Mutating a nanobody against antibiotic biosynthesis monooxygenase

Target, antibiotic biosynthesis monooxygenase from Pseudomonadota: MLVEQSLLMVKPGMEEAFETAMQDDGLPLLRGLVGVQAVRFGRGVEHPDKFILLIEWASMDDHVAFTTTPQFAEFRRLLAPYTAGGSMEHFRMQ

Starting nanobody, numbered sequentially along the chain: QVQLVESGGGMVQPGGSLRLSCAASGFTISKYNMSWVRRAPGKGPEWVSTIISKGDSTYYADSVKGRFTISRDNAKNTLYLQMNSLKPEDTALYYCARIDMEPWAPDDDDHWGQGTQVTVSS

This is the structural model for those sequences.
Amino acid sequence: MLVEQSLLMVKPGMEEAFETAMQDDGLPLLRGLVGVQAVRFGRGVEHPDKFILLIEWASMDDHVAFTTTPQFAEFRRLLAPYTAGGSMEHFRMQ
Amino acid sequence: QVQLVESGGGMVQPGGSLRLSCAASGFTISKYNMSWVRRAPGKGPEWVSTIISKGDSTYYADSVKGRFTISRDNAKNTLYLQMNSLKPEDTALYYCARIDMEPWAPDDDDHWGQGTQVTVSS
């Protein structure tokens, strides 16, 4: 099982708007992608301006393919007003 | 100035082989994930293959697995795509690309070459 861990830093004051945009548009977009088996989204406790995406991909191939799709461009546009940075790692879960 | 220049395309019969090259300048190729993407006539872009900067792991579209091999030569700052057992459906304009997988990254970090044409016909 391949899990993407993405941490997203949100611009000050935009945390609730970001959370709403993800619930309404971002998560449905991600859940509809080829090769996405599960999506979990959370807000930081110690750092409420930080959010986590945990995405279960069927394969790394599927995640890499996503980056060349119109859906990736759409997701970028959705994030752009809110995000100030982030990090991404992949884990093979036992 | 970041620049990607593809070469090595041409006409080939089904079952033939070609090796595409992508010369990179303005950045160090080994520090970035690098991809091949193709566009067939009348179709949108289709991802072909990617080599990851860390660990040099390689990934392929199902349609090309076992037939295509992505690699790079860091000393020459060049990306390659070895294409074997070519089929008519592989006919396309092939692009070399540097695309950030992180969706929060600015899209001005994405770079594409002009493409090199591959035509597979009998």

All structures and binding effects described here are predicted by computation, and none has been measured.

1. Problem: What follows from mutating binder tyrosine 59 to lysine in CDR2, with aspartate 100 to asparagine and methionine 101 to threonine in CDR3? Solution: Predicted affinity falls sharply, so the starting design remains the reference. Tyr59 lay against target Met60, Asp61 and Val64, and Met101 against target His63, Val64 and Thr67. The variant cannot be placed reliably, perhaps because two side chains covering this helical surface change at once.

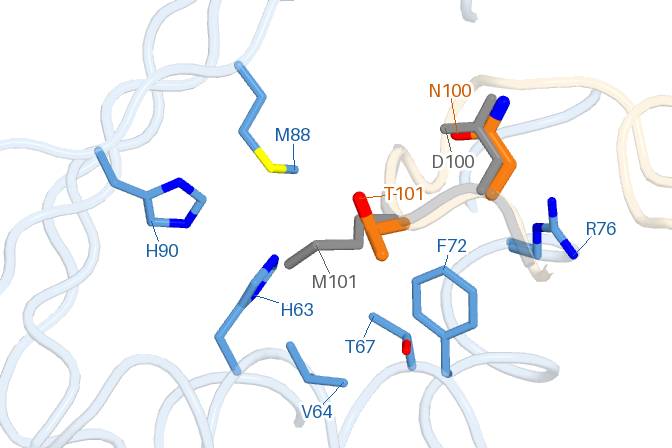
Methionine 101 to threonine and aspartate 100 to asparagine (old side chains gray, new orange), with target His63, Val64, Thr67 and Arg76 in blue. Dashes in these pictures mark polar contacts in a single prediction; the description keeps to bonds found in a majority of the models.

2. Problem: How does the binder fare with aspartate 100 to asparagine, alanine 105 to serine and proline 106 to serine, all in CDR3? Solution: Predicted affinity rises, and this variant becomes the reference. All three old residues only grazed target Arg76. Now Asn100 makes a backbone hydrogen bond to it and Ser105 adds another hydrogen bond, while Ser106 stays peripheral. These bonds may outweigh the packing lost at target His63 and Ser6.

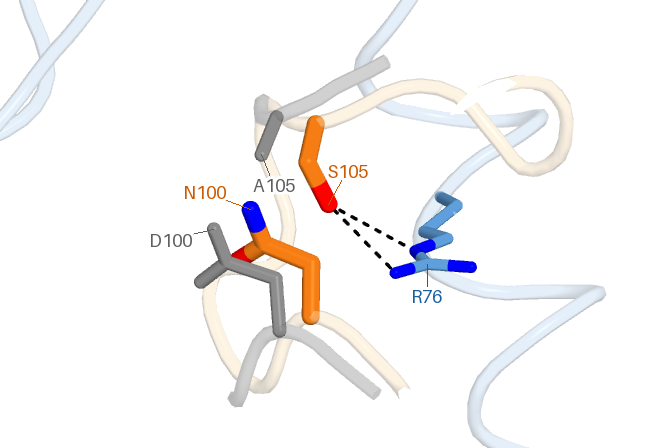
Aspartate 100 to asparagine and alanine 105 to serine, beside target Arg76.

3. Problem: What does methionine 101 to leucine do in the binder's CDR3? Solution: Predicted affinity holds about steady, and the reference is kept. Leucine retains target Thr67 but loses Val64. Elsewhere, binder Trp104 gains target Ser6, while binder Val37 and Asn100 lose contacts. A similarly sized hydrophobic side chain seems tolerable here.

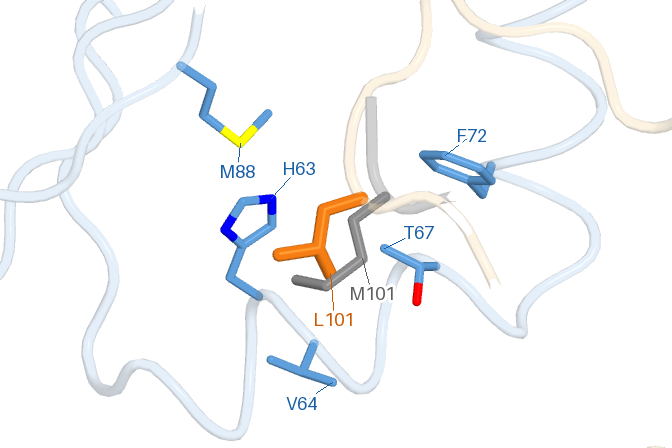
Methionine 101 to leucine, with target His63, Val64 and Thr67.

4. Problem: Suppose the binder's CDR3 takes asparagine 100 to glycine, serine 105 to alanine and serine 106 to glycine. What results? Solution: Predicted affinity falls, and the mutations are dropped. Positions 100 and 105 lose their hydrogen bonds to target Arg76, although Gly106 gains one through the backbone. Weaker anchoring could be responsible, as could the flexibility of two glycines.

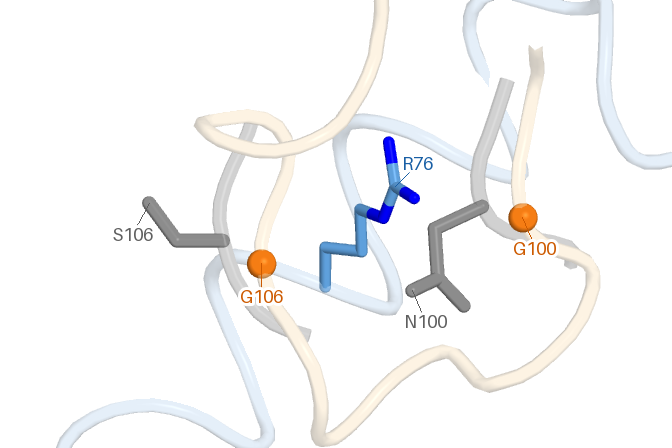
Asparagine 100 to glycine and serine 106 to glycine, near target Arg76.

5. Problem: What is the effect of binder methionine 101 to threonine alone? Solution: Predicted affinity falls, so methionine stays. Threonine keeps target Thr67 and loses Val64. Leucine did the same without penalty, so that loss is an incomplete explanation. Threonine's short, polar side chain may suit this patch less well.

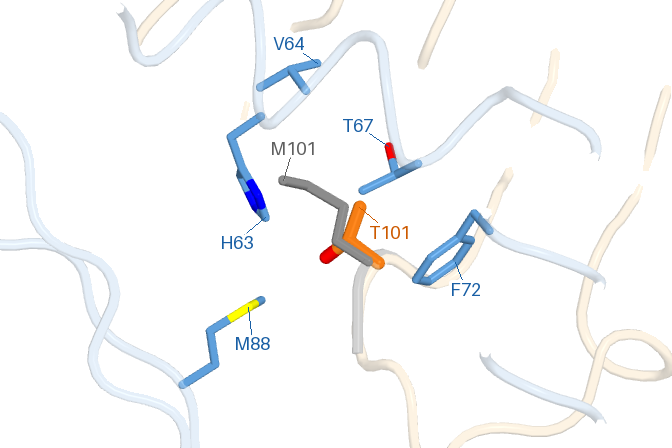
Methionine 101 to threonine, with target His63, Val64 and Thr67.

6. Problem: What happens with glutamate 102 to leucine, aspartate 107 to glutamate and aspartate 110 to isoleucine in the binder's CDR3? Solution: The reference stands, because predicted affinity falls. Target Arg76 loses its salt bridge with binder Asp110 and its hydrogen bonds with Asn100 and Ser105. It gains backbone bonds with binder Leu102 and Glu107 and a salt bridge with Asp109, while Leu102 rests on target Met88. The new arrangement apparently fails to repay the losses.

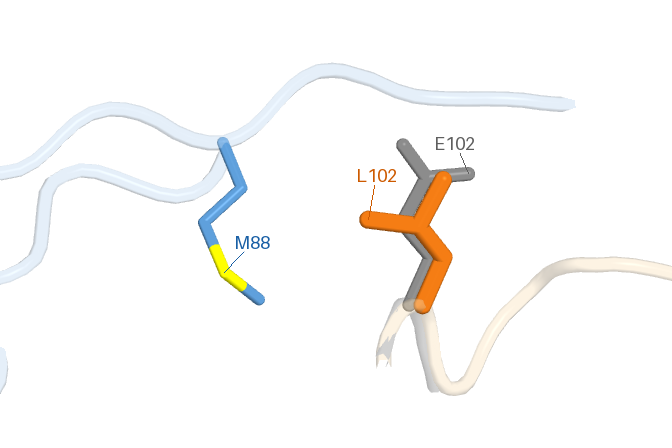
Glutamate 102 to leucine, beside target Met88.

7. Problem: How does binder aspartate 107 to glutamate behave on its own? Solution: Predicted affinity rises, giving a new reference. Asp107 only brushed target Arg76, whereas Glu107 forms a salt bridge with target Arg77. The extra methylene group probably lets the same negative charge reach a second arginine.

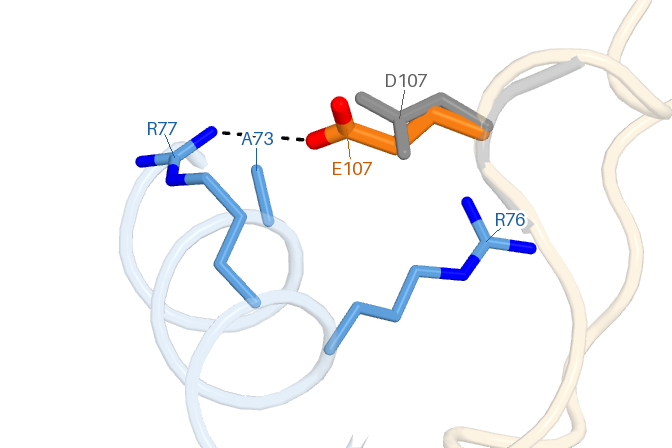
Aspartate 107 to glutamate, with target Ala73, Arg76 and Arg77.

8. Problem: What comes of tyrosine 59 to proline in the binder's CDR2? Solution: Predicted affinity falls, and tyrosine is retained. Proline still meets target Asp61 and Val64 but misses Met60. Farther away, binder Asn100 and Glu107 lose their bonds to target Arg76 and Arg77. Proline's small ring and restricted backbone may shift how the nanobody sits.

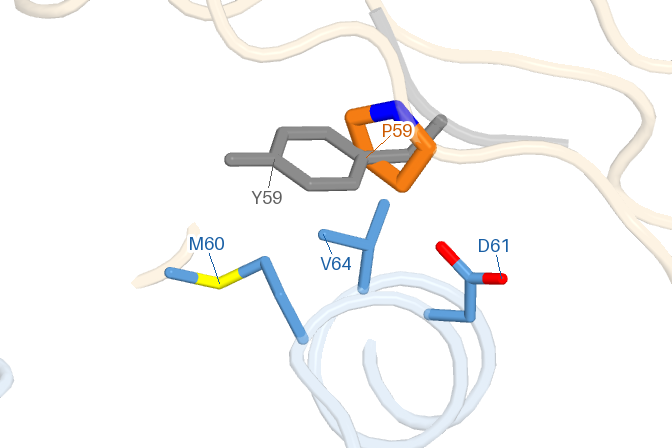
Tyrosine 59 to proline, with target Met60, Asp61 and Val64.

9. Problem: How does the binder respond to isoleucine 52 to methionine in CDR2 with isoleucine 99 to leucine in CDR3? Solution: Predicted affinity rises, and both mutations enter the reference. Ile52 had no lasting contact, but the longer Met52 reaches target Met60. Position 99, which skimmed target Thr67 and Thr68, now skims only Thr68. The new hydrophobic contact may help, though neither mutation is tested alone, and the gain comes despite losing the bonds from binder Asn100 and Glu107 to target Arg76 and Arg77.

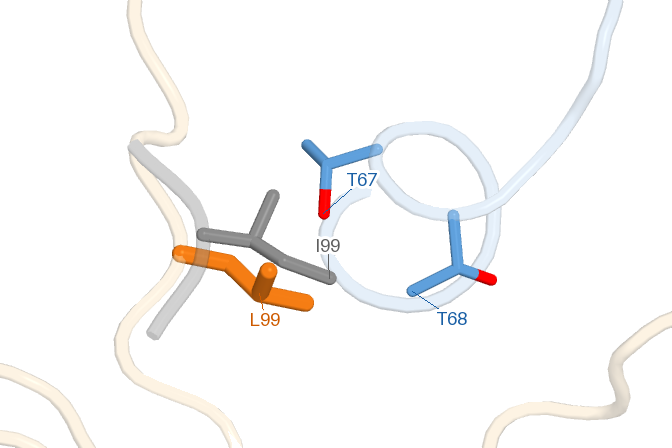
Isoleucine 99 to leucine, near target Thr67 and Thr68.

10. Problem: What do methionine 101 to leucine and tryptophan 104 to phenylalanine do together in the binder's CDR3? Solution: Predicted affinity falls steeply, leaving the reference in place. Trp104 spanned target strand residues Leu8, Gly85, Gly86, Ser87 and Met88. Phenylalanine loses Met88, and Leu101 loses target His63 and Val64. Since leucine was tolerated earlier, the smaller ring is the likelier cause, although that was in a different reference.

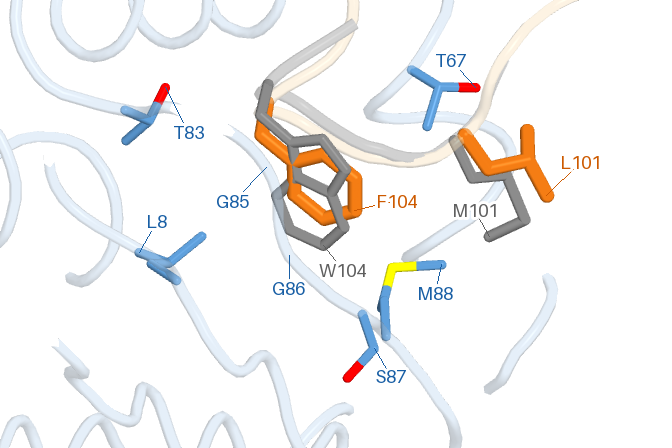
Tryptophan 104 to phenylalanine and methionine 101 to leucine, with target Leu8, Thr67 and Gly85 through Met88.

11. Problem: What is the result of binder serine 57 to leucine in CDR2 with serine 105 to alanine in CDR3? Solution: Neither is kept, as predicted affinity falls. Position 57 has no stable target contact before or after. Ala105 preserves the backbone bond to target Arg76 but loses serine's additional hydrogen bond. The cost could lie there or in a hydrophobic Leu57 left without a partner.

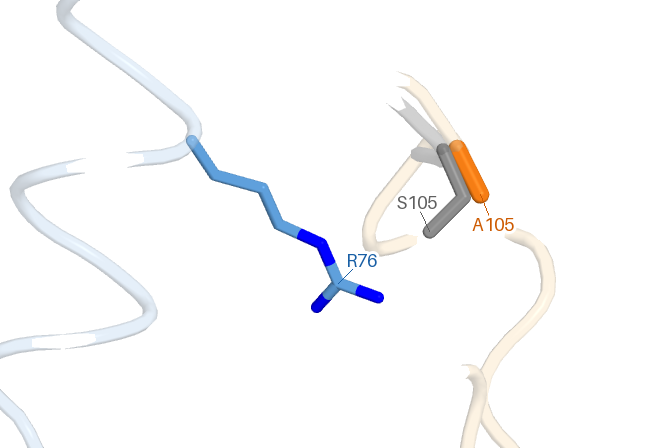
Serine 105 to alanine, beside target Arg76.

12. Problem: Where do binder tyrosine 59 to methionine and asparagine 100 to glutamate lead? Solution: Predicted affinity falls, and the reference is unchanged. Met59 keeps target Met60 and Asp61 and adds Val64, while position 100 remains marginal. Binder Tyr60 loses its backbone bond to target Asp61, and binder Ser106 gains one to target Arg76. These mixed changes do not clearly explain the result.

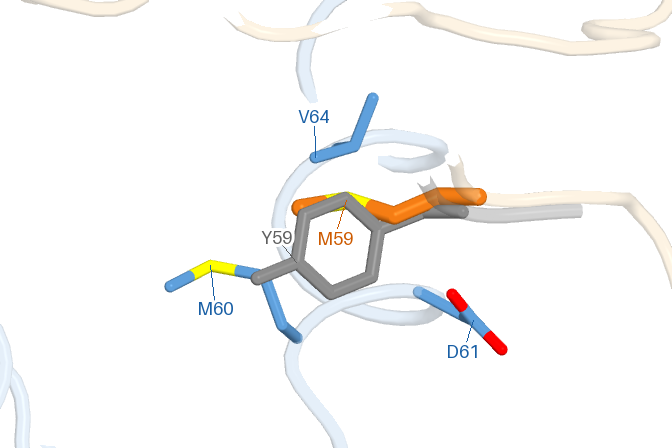
Tyrosine 59 to methionine, with target Met60, Asp61 and Val64.

13. Problem: What if the binder's CDR3 receives asparagine 100 to phenylalanine, proline 103 to glutamine and tryptophan 104 to threonine? Solution: Predicted affinity falls a long way, and the variant is discarded. Pro103 nestled against target Phe72, Phe75 and Leu79, while Trp104 covered the strands. Polar replacements plausibly suit both surfaces poorly, but there is no dependable model of this complex to inspect.

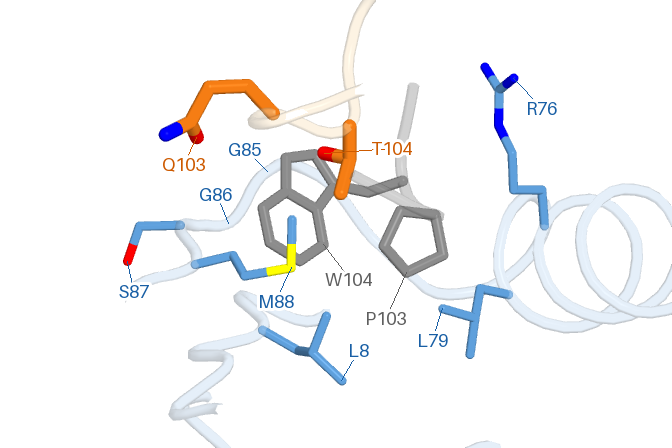
Tryptophan 104 to threonine and proline 103 to glutamine, with target Leu8, Leu79 and Gly85 through Met88.

14. Problem: How does binder methionine 101 to tyrosine compare with the reference? Solution: Predicted affinity falls, so Met101 is carried forward. Tyrosine keeps target Val64 and Thr67 but loses His63. Taken with leucine and threonine, this suggests that the site prefers a medium-sized, nonpolar chain to a rigid ring or a short polar group.

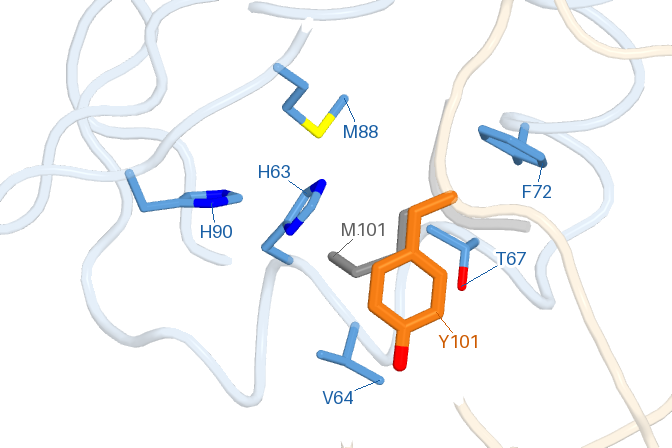
Methionine 101 to tyrosine, with target His63, Val64 and Thr67.

15. Problem: What follows from binder serine 53 to proline in CDR2 with serine 105 to arginine in CDR3? Solution: Predicted affinity rises, making this the reference. Position 53 has no persistent target contact in either form. Arg105 keeps only the backbone bond to target Arg76, so serine's additional bond is dispensable here, and binder Glu102 now settles against target Met88. The contacts leave the gain largely unexplained, though proline might stiffen CDR2.

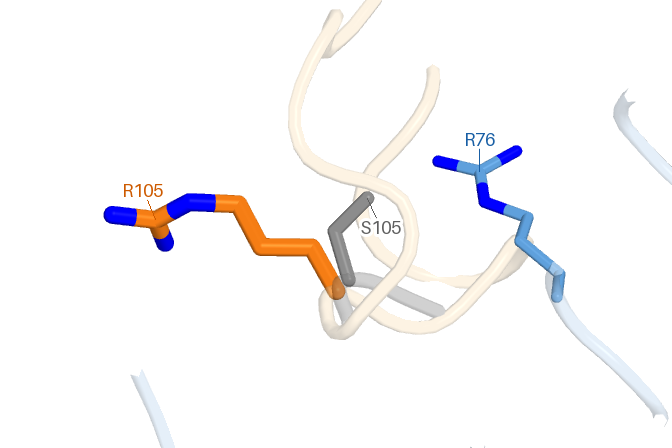
Serine 105 to arginine, beside target Arg76.

16. Problem: What happens when the binder's CDR3 takes arginine 105 to methionine and serine 106 to arginine? Solution: Predicted affinity falls, and both mutations are set aside. Position 105 retains its backbone bond to target Arg76, and position 106 still only grazes that residue. The contacts offer no explanation.

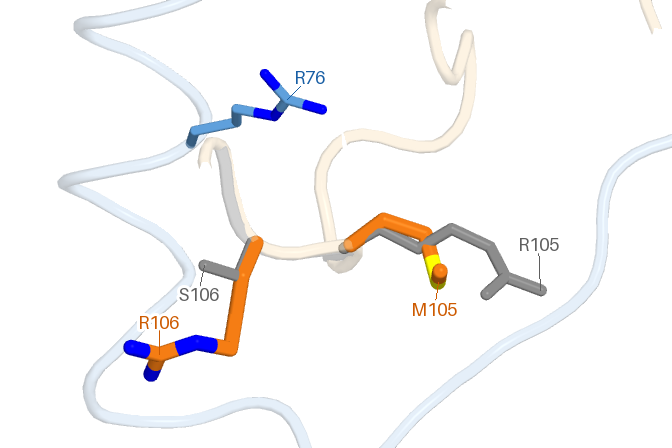
Arginine 105 to methionine and serine 106 to arginine, near target Arg76.

17. Problem: How does the binder fare with methionine 52 to arginine, glutamate 102 to arginine and tryptophan 104 to phenylalanine? Solution: Predicted affinity falls heavily, so the reference stays. Met52 lightly touched target Met60 and Val64, while Glu102 and Trp104 both met target Met88. No trustworthy bound arrangement emerges for the variant. Phe104 again accompanies a large loss, though two new positive charges near hydrophobic residues may also contribute.

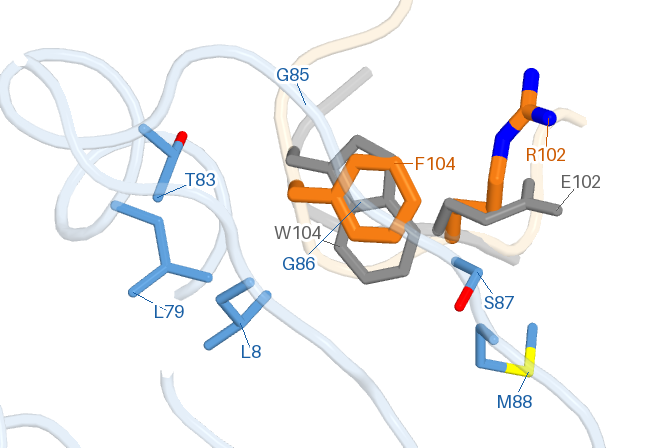
Tryptophan 104 to phenylalanine and glutamate 102 to arginine, with target Leu8 and Gly85 through Met88.

The best design overall is variant 15, with a confidently modelled interface and predicted affinity far above the start. Its net mutations are isoleucine 52 to methionine, serine 53 to proline, isoleucine 99 to leucine, aspartate 100 to asparagine, alanine 105 to arginine, proline 106 to serine and aspartate 107 to glutamate.

Final nanobody: QVQLVESGGGMVQPGGSLRLSCAASGFTISKYNMSWVRRAPGKGPEWVSTIMPKGDSTYYADSVKGRFTISRDNAKNTLYLQMNSLKPEDTALYYCARLNMEPWRSEDDDHWGQGTQVTVSS

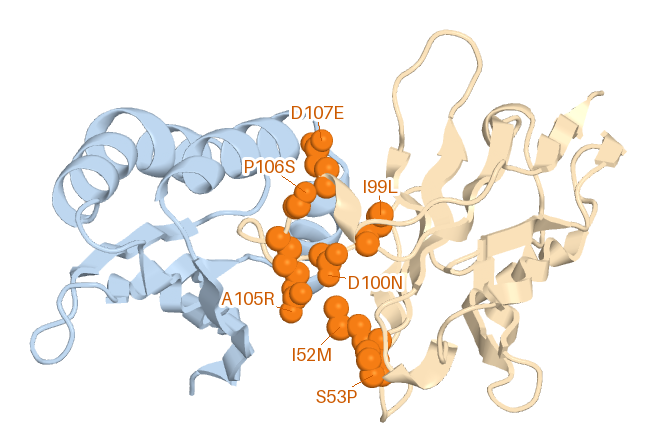
The whole final complex, with the target pale blue, the binder pale orange and side chains that differ from the start as orange spheres.

Against this target, the predictions favor a hydrophobic core of contacts from the binder's CDR3. Trp104 lays a broad ring over target Leu8 and Gly85 through Met88, where the glycines leave room for it. Binder Pro103 fits against target Phe72, Phe75 and Leu79, and flexible Met101 reaches target His63, Val64, Thr67 and Met88.

Along target Met60 through Thr68, the models favor keeping binder Tyr59. Binder Trp47 and Thr50 add packing there, and Tyr60 and Lys65 hold target Asp61, although these four are never varied. Near target Arg76 and Arg77, the predictions favor acidic side chains and backbone hydrogen bonding, supplied by binder Asp110, Glu107 and position 105. Glutamate at 107 is the only gain isolated by a single mutation, though in the final model it rests against target Arg76 without bridging to Arg77.

The predictions disfavor proline at binder position 59 and threonine or tyrosine at 101. On the less direct evidence of combined mutations, they also argue against shrinking Trp104, making position 103 polar, removing the charge at 110 or adding glycines to CDR3.